# Nanobody substitutions against an XRE family transcriptional regulator

Target, an XRE family transcriptional regulator from Chloroflexota (possibly a single domain): MIRLRVKEVAEAHGLNMSQLSRRSDVSFSTVKRLWRNPHRSASTEILEKLAAAIGVSIHDLIEELPDP

Starting nanobody, numbered sequentially along the chain: QLQLVETGGGLVKPGGSLRLSCVVSGFPLSNYMMAWVRQAPGKELEWVSSIIAIHGFAYYEDSVKGRFTISTDNAKNTLYLQMSSLKPEDTAVYYCARQRFRTREYTRWGQGTQVTVSS

Co-folded model of the target and the binder:
């Protein structure tokens, strides 16, 4: 099962939601949604902005977990 | 019961187009990385294209880049491959597969659909 790990990766790089929103130029409401719900879809543009702001590749924001 | 069923194959002239469909049942394809893999007569399996279904990140083998487009319709739980500018070397059985993220390992397979590009 594919999920987002935006929270985990941002925190590992010393960023909170507000810092990530400001650095990425992604709205706080969007960052909050992706931070709190790793199963939400995000456009390629949003994921590219978040990855660039943290300094990682977009594939580092994505992981596959075993099926429940 | 998990099932992947490919359709849309056929005979087409060089330069022509086809759209392959893969209807998935038993799991939501939006949770997975999905792939098209082909096998030409007497050849090994060749990866063609993959997509991370929920986000739309698509990847292509070099020889099909610019000619083929992978996509999904999550509401219909269906994977597509739009093929254009077809060449005789695209002749193969095309398989829909579920792919393990960041690997070339495939965990579920369809039965395949034949694509033949010939004058």
């Amino acid at each position: 099962m594919i999920r987002l790990r935006v929270k985990e990766v941002a925190e590992a790089h010393g960023l909170n939601m507000s810092q990530l929103s400001r650095r990425s130029d992604v709205s706080f409401s969007t960052v909050k949604r992706l931070w709190r719900n790793p199963h939400r879809s995000a456009s390629t543009e949003i994921l590219e902005k978040l990855a660039a702001a943290i300094g990682v590749s977009i594939h580092d924001l994505i992981e596959e977990l075993p099926d429940p | 019961q998990l099932q992947l069923v490919e359709t849309g194959g056929g005979l087409v002239k060089p330069g022509g187009s086809l759209r392959l469909s893969c209807v998935v049942s038993g799991f939501p394809l939006s949770n997975y990385m999905m792939a098209w893999v082909r096998q030409a007569p007497g050849k090994e399996l060749e990866w063609v294209s993959s997509i991370i279904a929920i986000h739309g990140f698509a990847y292509y083998e070099d020889s099909v880049k610019g000619r083929f487009t992978i996509s999904t319709d999550n509401a219909k739980n269906t994977l597509y491959l739009q093929m254009s500018s077809l060449k005789p070397e695209d002749t193969a059985v095309y398989y829909c597969a579920r792919q393990r993220f960041r690997t070339r390992e495939y965990t579920r397979w369809g039965q395949g659909t034949q694509v033949t590009v010939s004058s």

All structures and binding outcomes here are computed, not measured.

## 1. I54L+F57R

Which label fits I54L+F57R in the binder: beneficial, detrimental or neutral?

Prediction: Detrimental. The starting design remains the parent.

Both positions lie in CDR2. In the parent, I54 rests against target S41, while F57 covers a largely hydrophobic patch formed by target T44, L47, I58 and I62. The mutant cannot be placed reliably on the target, so its contacts are unknown. A charged arginine probably suits that patch poorly.

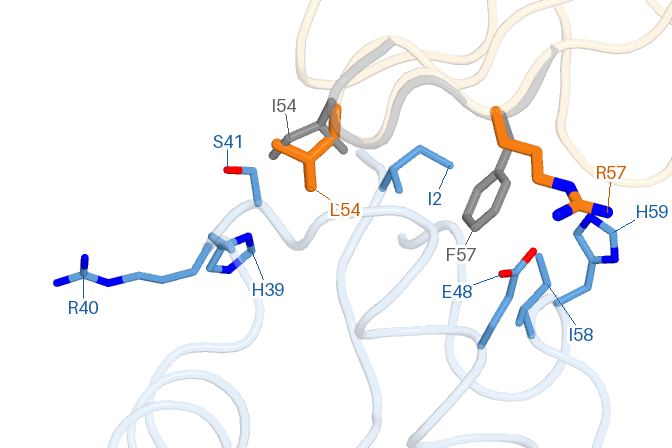
I54L+F57R laid onto the parent's pose near target S41, I58 and H59, with old side chains gray, new ones orange and target residues blue. Dashes in these pictures mark polar contacts in a single prediction; only those that persist from model to model count as bonds in the text.

## 2. N31T+I54V

What happens to affinity for the target when N31T+I54V is introduced?

Prediction: Affinity falls, and the parent is kept.

In CDR1, the parent's N31 lies against target M1 and forms a backbone-to-backbone hydrogen bond with target I2. Threonine adds a branch close to that backbone, while valine shortens the side chain that meets target S41. Either could matter, but the mutant has no dependable bound model to show how.

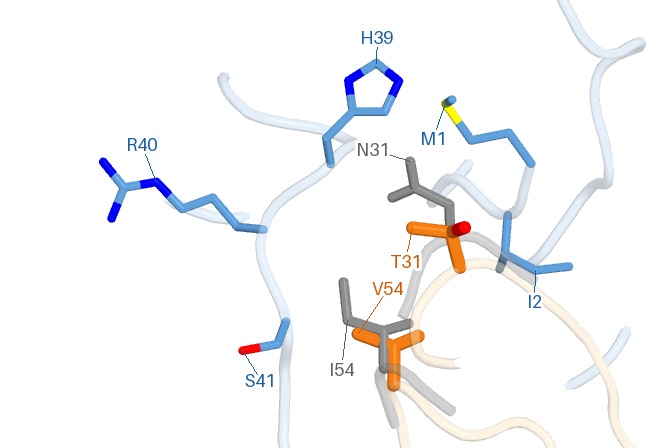
N31T+I54V beside target M1, I2 and S41.

## 3. N31G+I54L

Does N31G+I54L improve, impair or maintain binding?

Prediction: It likely maintains binding. Neither substitution is carried forward.

G31 gives up the contact with target M1 but keeps the backbone hydrogen bond to target I2, and binder Y32 now meets that methionine instead. L54 still touches target S41 and adds a hydrogen bond to it from its own backbone. The side chain at binder position 31 thus appears dispensable. Leucine's tolerance here also points to F57R as the likelier problem in mutant 1.

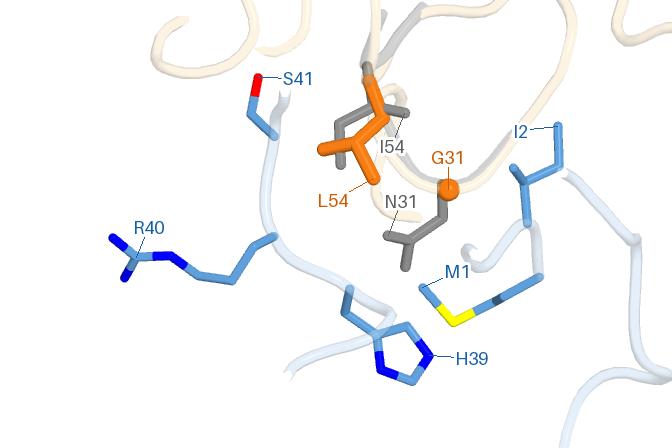
N31G+I54L beside target M1, I2 and S41.

## 4. I52Q+H55W

Is binding lost with I52Q+H55W?

Prediction: Yes, binding declines. The parent stays.

In the parent's CDR2, I52 only grazes target I2, H59 and I62. H55 sits against target L4, S41 and L47 and hydrogen bonds to the backbone of target A42. The mutant's placement is uncertain. Tryptophan may be too bulky for this site, or glutamine too polar for its hydrophobic neighbours.

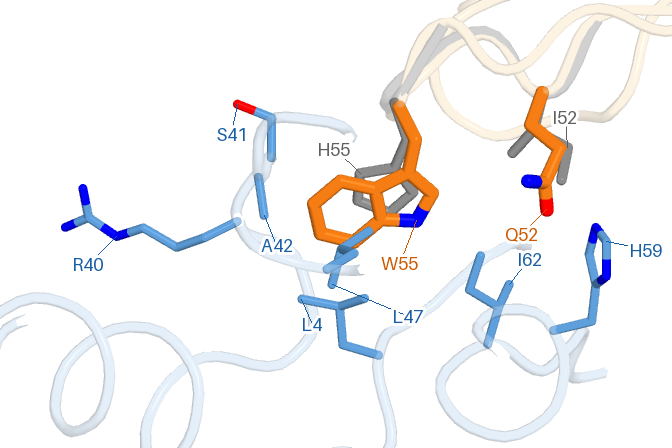
I52Q+H55W laid onto the parent's pose near target L4, A42, L47 and I62.

## 5. I54E+Y59K

Is I54E+Y59K beneficial, detrimental or neutral?

Prediction: Detrimental, so both substitutions are dropped.

The parent's I54 contacts target S41, and its Y59, also in CDR2, both packs against and hydrogen bonds to target H59. No reliable complex emerges for the mutant. Both replacements bring charges that are costly to shield from water, and lysine lacks a ring to lay against the histidine, so either may contribute.

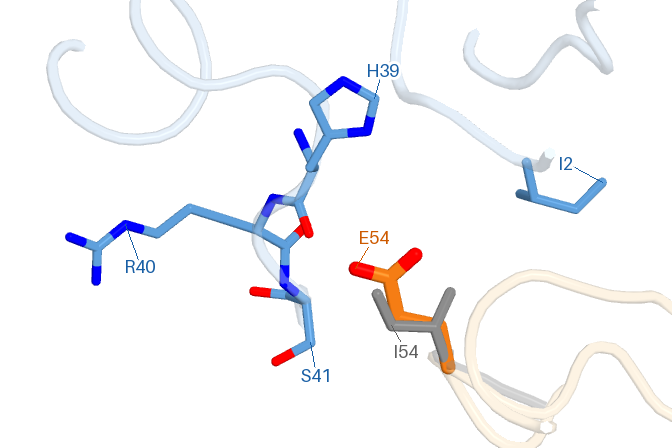
I54E laid onto the parent's pose near target H39, R40 and S41.

## 6. F101I+R102L

How does affinity respond to F101I+R102L?

Prediction: Affinity falls. The parent is unchanged.

In CDR3, F101 lies across target strand residues I2, I62, E63 and E64, and its backbone hydrogen bonds to the last of these. Binder R102 forms a salt bridge with target D60. Leucine cannot make that bridge, and isoleucine may cover the strands less well than a flat ring, though the mutant's model is too uncertain to confirm this.

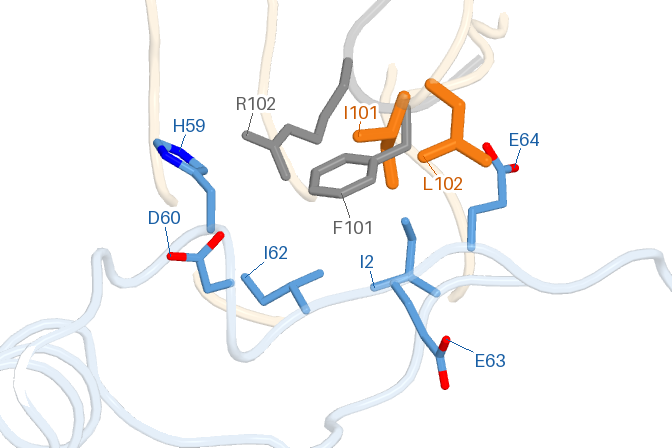
F101I+R102L laid onto the parent's pose near target I2, D60, I62 and E64.

## 7. M33G+H55Q

Would M33G+H55Q improve, impair or maintain binding?

Prediction: It likely impairs binding, and the parent is retained.

M33 in CDR1 barely reaches target I2, whereas binder H55 is seated against target L4, S41 and L47. The mutant finds no convincing position on the target. Glutamine can still hydrogen bond but lacks histidine's ring for packing, and glycine may make CDR1 too flexible.

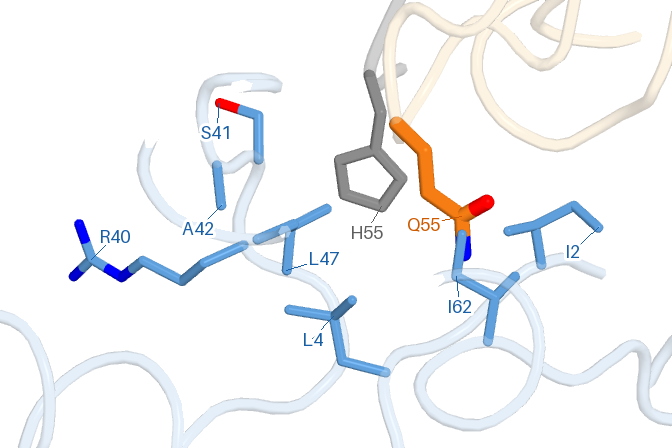
H55Q laid onto the parent's pose near target L4, S41, A42 and L47.

## 8. Y59K+R102Y

Does the binder lose affinity with Y59K+R102Y?

Prediction: Yes, affinity declines. Neither substitution is kept.

The pair removes the binder tyrosine that engages target H59 and the arginine that pairs with target D60. What replaces those contacts cannot be read from the uncertain model. Y59K also features in mutant 5, which suggests that the tyrosine matters, although a second substitution accompanies it each time.

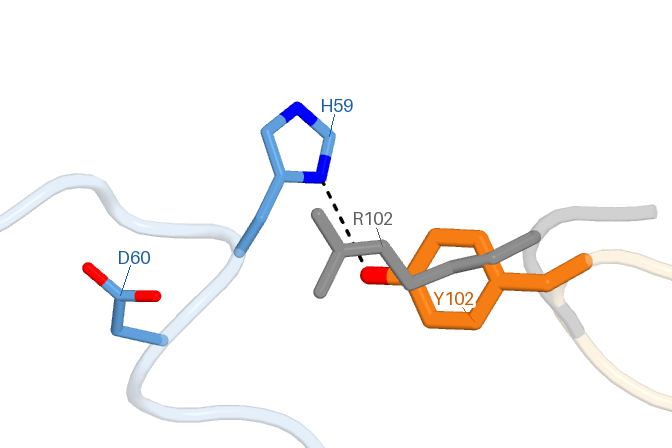
R102Y beside target H59 and D60.

## 9. Y32M+R98N

Which describes Y32M+R98N: beneficial, detrimental or neutral?

Prediction: Detrimental. The parent carries on.

CDR1 and CDR3 converge on target D67, a loop residue near the C terminus. Binder Y32 packs against it and supplies a hydrogen bond, while binder R98 supplies a salt bridge. The mutant has no trustworthy pose, but losing both the hydroxyl and the positive charge plausibly leaves this aspartate without good partners.

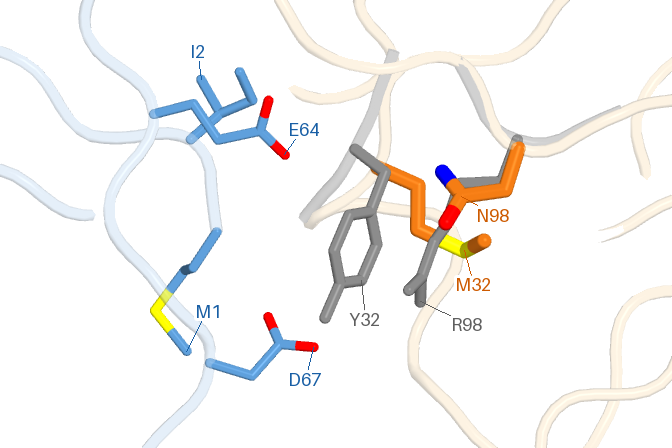
Y32M+R98N laid onto the parent's pose near target M1, E64 and D67.

## 10. F101H+R102Y

What happens to affinity with F101H+R102Y?

Prediction: Affinity falls, so the parent stays.

Histidine keeps a ring at binder position 101 but is smaller and more polar than phenylalanine, which may suit target I2 and I62 less well. Y102 cannot reproduce the salt bridge to target D60. The bound arrangement is unresolved, and the two effects cannot be separated.

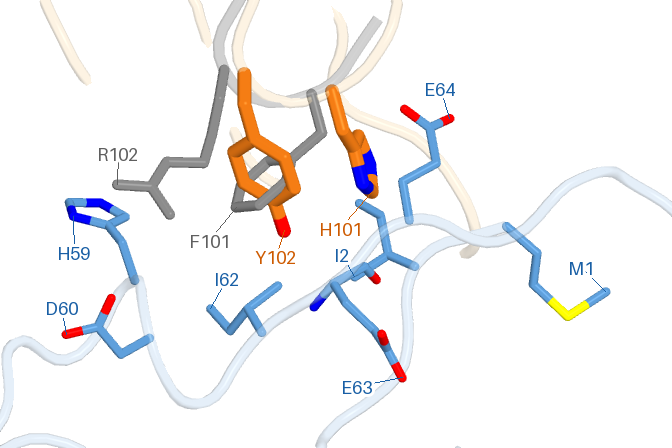
F101H+R102Y laid onto the parent's pose near target I2, D60, I62 and E64.

## 11. F57W+F101M

Is F57W+F101M expected to improve, impair or maintain binding?

Prediction: It likely impairs binding. Both phenylalanines are kept.

The parent's F57 meets target T44, L47, I58 and I62, and its F101 covers the neighbouring strands. Both replacements are hydrophobic, yet the mutant cannot be positioned with confidence. Shape may therefore matter too: tryptophan could crowd the helical patch, and flexible methionine could be a poor substitute for a rigid ring.

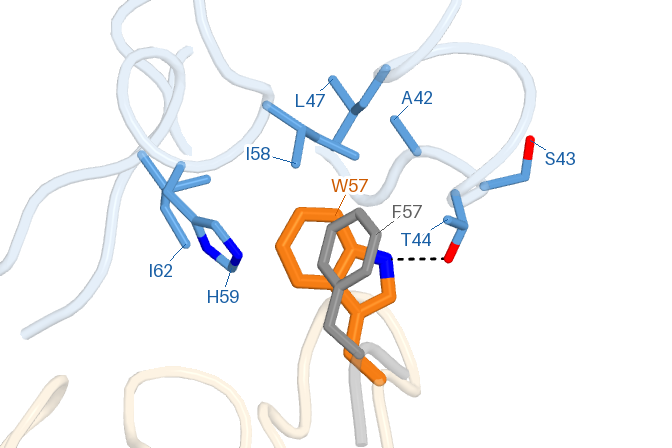
F57W beside target T44, L47, I58 and I62.

## 12. N31T+H55Y

Is binding lost with N31T+H55Y?

Prediction: No, it is gained, and by a large margin. This mutant becomes the parent.

T31 preserves the contacts with target M1 and I2. Y55 keeps the packing against target L4 and L47, leaves target S41, and extends to target I2, A42 and I62. It hydrogen bonds to the target backbone at L4 instead of A42, and its own backbone bonds to target T44.

Nearby, the backbone of binder G56 also bonds to target T44, and binder I52 closes against target I2. Binder Y32 shifts its packing from target D67 to target M1.

Tyrosine seems to fill the hydrophobic site while reaching a backbone partner with its hydroxyl. The contacts make H55Y the likelier driver, but no mutant tests it alone.

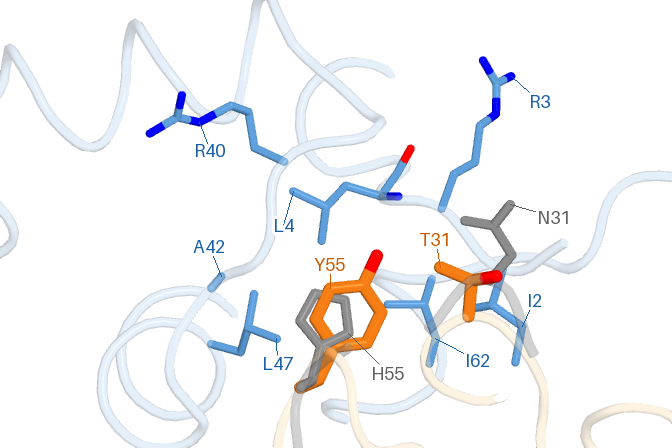
N31T+H55Y beside target I2, L4, A42, L47 and I62.

## 13. Y32R+R102G

Which label fits Y32R+R102G: beneficial, detrimental or neutral?

Prediction: Strongly detrimental. Mutant 12 remains the parent.

Y32 touches target M1 and hydrogen bonds to target D67, whereas R32 forms salt bridges with target E64 and D67. G102 makes no stable contact, giving up arginine's packing against target H59 and its bridge to target D60. The new salt bridges apparently fail to offset the lost contacts or the flexibility that glycine may add to CDR3.

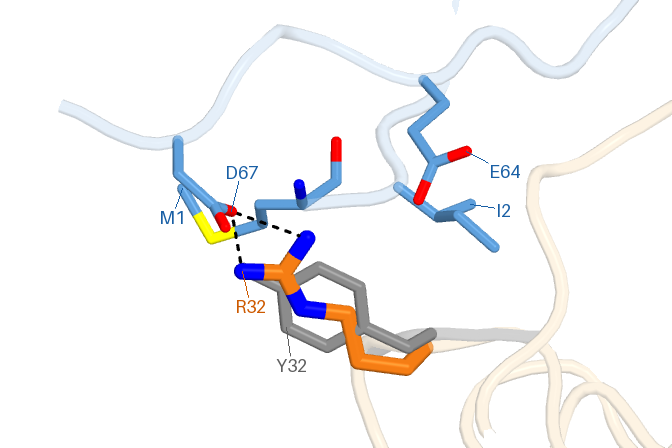
Y32R beside target M1, E64 and D67.

## 14. T31Y+R102F

What does T31Y+R102F do to affinity?

Prediction: Affinity falls sharply. The parent is kept.

Y31 makes the same contacts with target M1 and I2 as threonine does. F102 still touches target H59 but loses the salt bridge to target D60. Binder F57 and Y59 also lose their hold on target H59, including the tyrosine's hydrogen bond. A bulky ring at binder position 102 may disturb the arrangement around this histidine, though a cost from T31Y cannot be excluded.

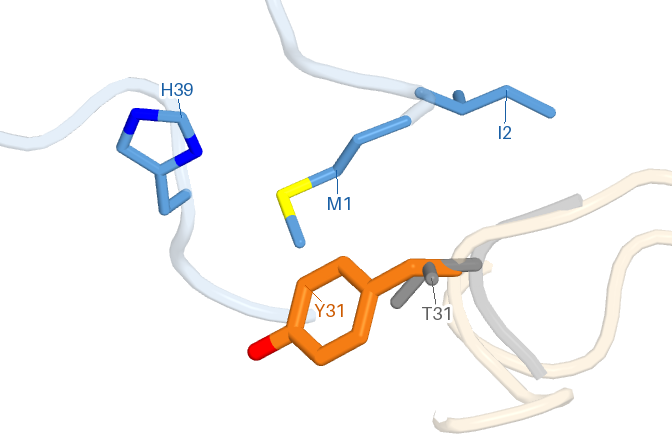
T31Y beside target M1, I2 and H39.

## 15. F57L+R102N

Does F57L+R102N improve, impair or maintain binding?

Prediction: It likely improves binding. Both substitutions pass into the new parent.

F57 presses against target T44, L47, I58, H59 and I62, while the smaller L57 only brushes target T44, I58 and I62. N102 exchanges arginine's packing and its salt bridge to target D60 for a hydrogen bond to target H59.

The bridge thus appears dispensable, and its loss alone is unlikely to explain the earlier results at binder position 102. A compact polar partner may suit the histidine, and leucine may ease crowding, but the sparser contacts do not clearly account for the gain.

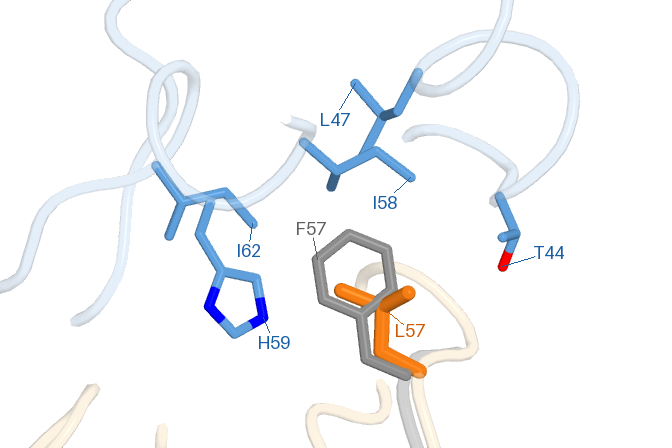
F57L beside target T44, L47, I58, H59 and I62.

## 16. M33V+A58L

Is any binding lost with M33V+A58L?

Prediction: No, binding strengthens. This mutant takes over as the parent.

V33 in CDR1 grazes target I2, as methionine does, and neither alanine nor leucine at CDR2 position 58 holds a steady contact with the target. Binder I52 even loses its packing against target I2. The contacts do not explain this result. One possibility is that the substitutions support the loops from within the nanobody.

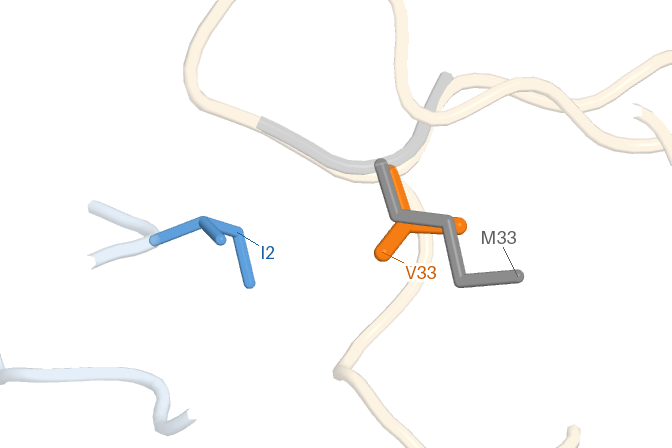
M33V beside target I2.

## 17. Y32I+R100G

Is Y32I+R100G beneficial, detrimental or neutral?

Prediction: Strongly detrimental. Mutant 16 stays as the parent.

In this parent, Y32 lies against target M1 and D67 and hydrogen bonds to the aspartate. R100 in CDR3 scarcely reaches target E64. The mutant yields no reliable complex. Isoleucine lacks tyrosine's reach and hydroxyl, a cost consistent with mutants 9 and 13, but glycine could also loosen the loop that presents binder F101.

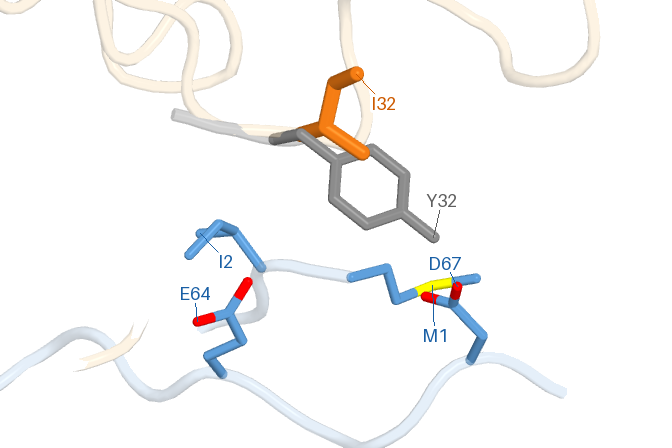
Y32I laid onto the parent's pose near target M1, E64 and D67.

## 18. I54Q+R98K

What happens to affinity when I54Q+R98K is introduced?

Prediction: Affinity falls steeply, and neither substitution is kept.

Q54 retains the contact with target S41 and adds hydrogen bonds to the target backbone at H39, R40 and A42. K98 preserves the salt bridge to target D67. These contacts offer no clear reason for the drop. Stripping water from glutamine may cost more than its bonds return, or lysine may hold the aspartate less well than arginine's broad guanidinium group.

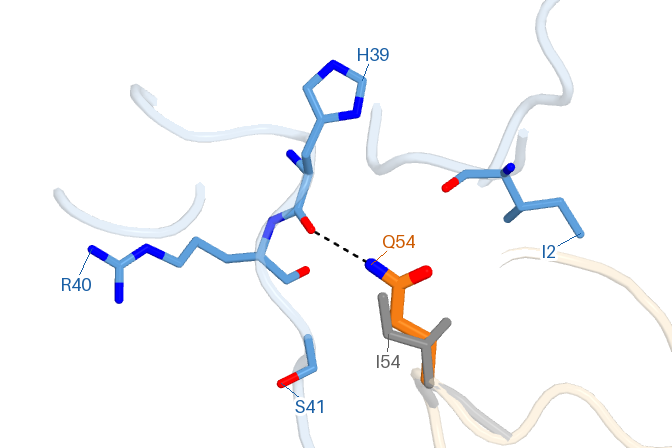
I54Q beside target H39, R40 and S41.

## The best design

Mutant 16 ranks highest, with this sequence: QLQLVETGGGLVKPGGSLRLSCVVSGFPLSTYVMAWVRQAPGKELEWVSSIIAIYGLLYYEDSVKGRFTISTDNAKNTLYLQMSSLKPEDTAVYYCARQRFNTREYTRWGQGTQVTVSS

It carries N31T+M33V+H55Y+F57L+A58L+R102N. Its interface is modelled with confidence, and its predicted binding is far better than that of the starting design.

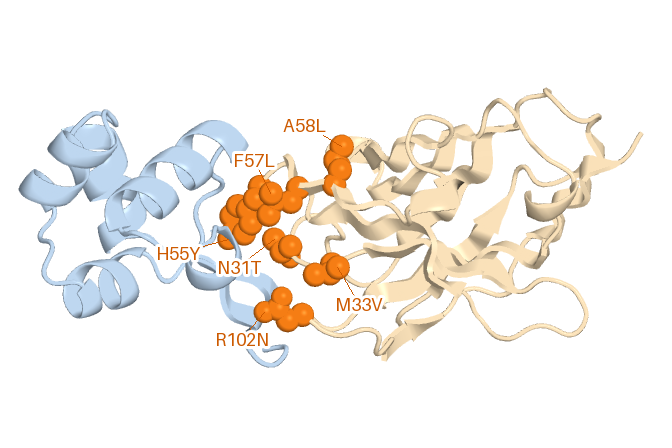
The whole final complex, with the target pale blue, the binder pale orange and side chains that differ from the start as orange spheres.

## What this target wants from a binder

Every mutant changes two positions, so preferences at single positions are inferences.

The predictions favor aromatic side chains on the hydrophobic surface around target I2 and I62. Binder Y55 covers both, along with target L4 and L47, and hydrogen bonds to the target backbone. Binder F101 meets the same isoleucines, plus target H59 and E64. Mutants with tryptophan or glutamine at 55, or isoleucine, histidine or methionine at 101, fare worse.

Around this centre, the predictions favor keeping binder Y32 and R98 on target D67, and binder Y59 on target H59. Backbone hydrogen bonds tie binder T31 to target I2, and binder Y55 and G56 to target T44.

Elsewhere in the binder, they favor a modest side chain at 31, isoleucine or leucine at 54, and leucine at 57, against target I58, together with asparagine at 102. V33 and L58 help as a pair, perhaps indirectly.

They disfavor charge at binder positions 54, 57 and 59, tryptophan at 57, large hydrophobic residues at 102, and glycine at 33, 100 or 102. Extra hydrogen bonds or salt bridges alone do not ensure better predicted binding, which seems to depend more on side chains whose size and polarity fit their sites.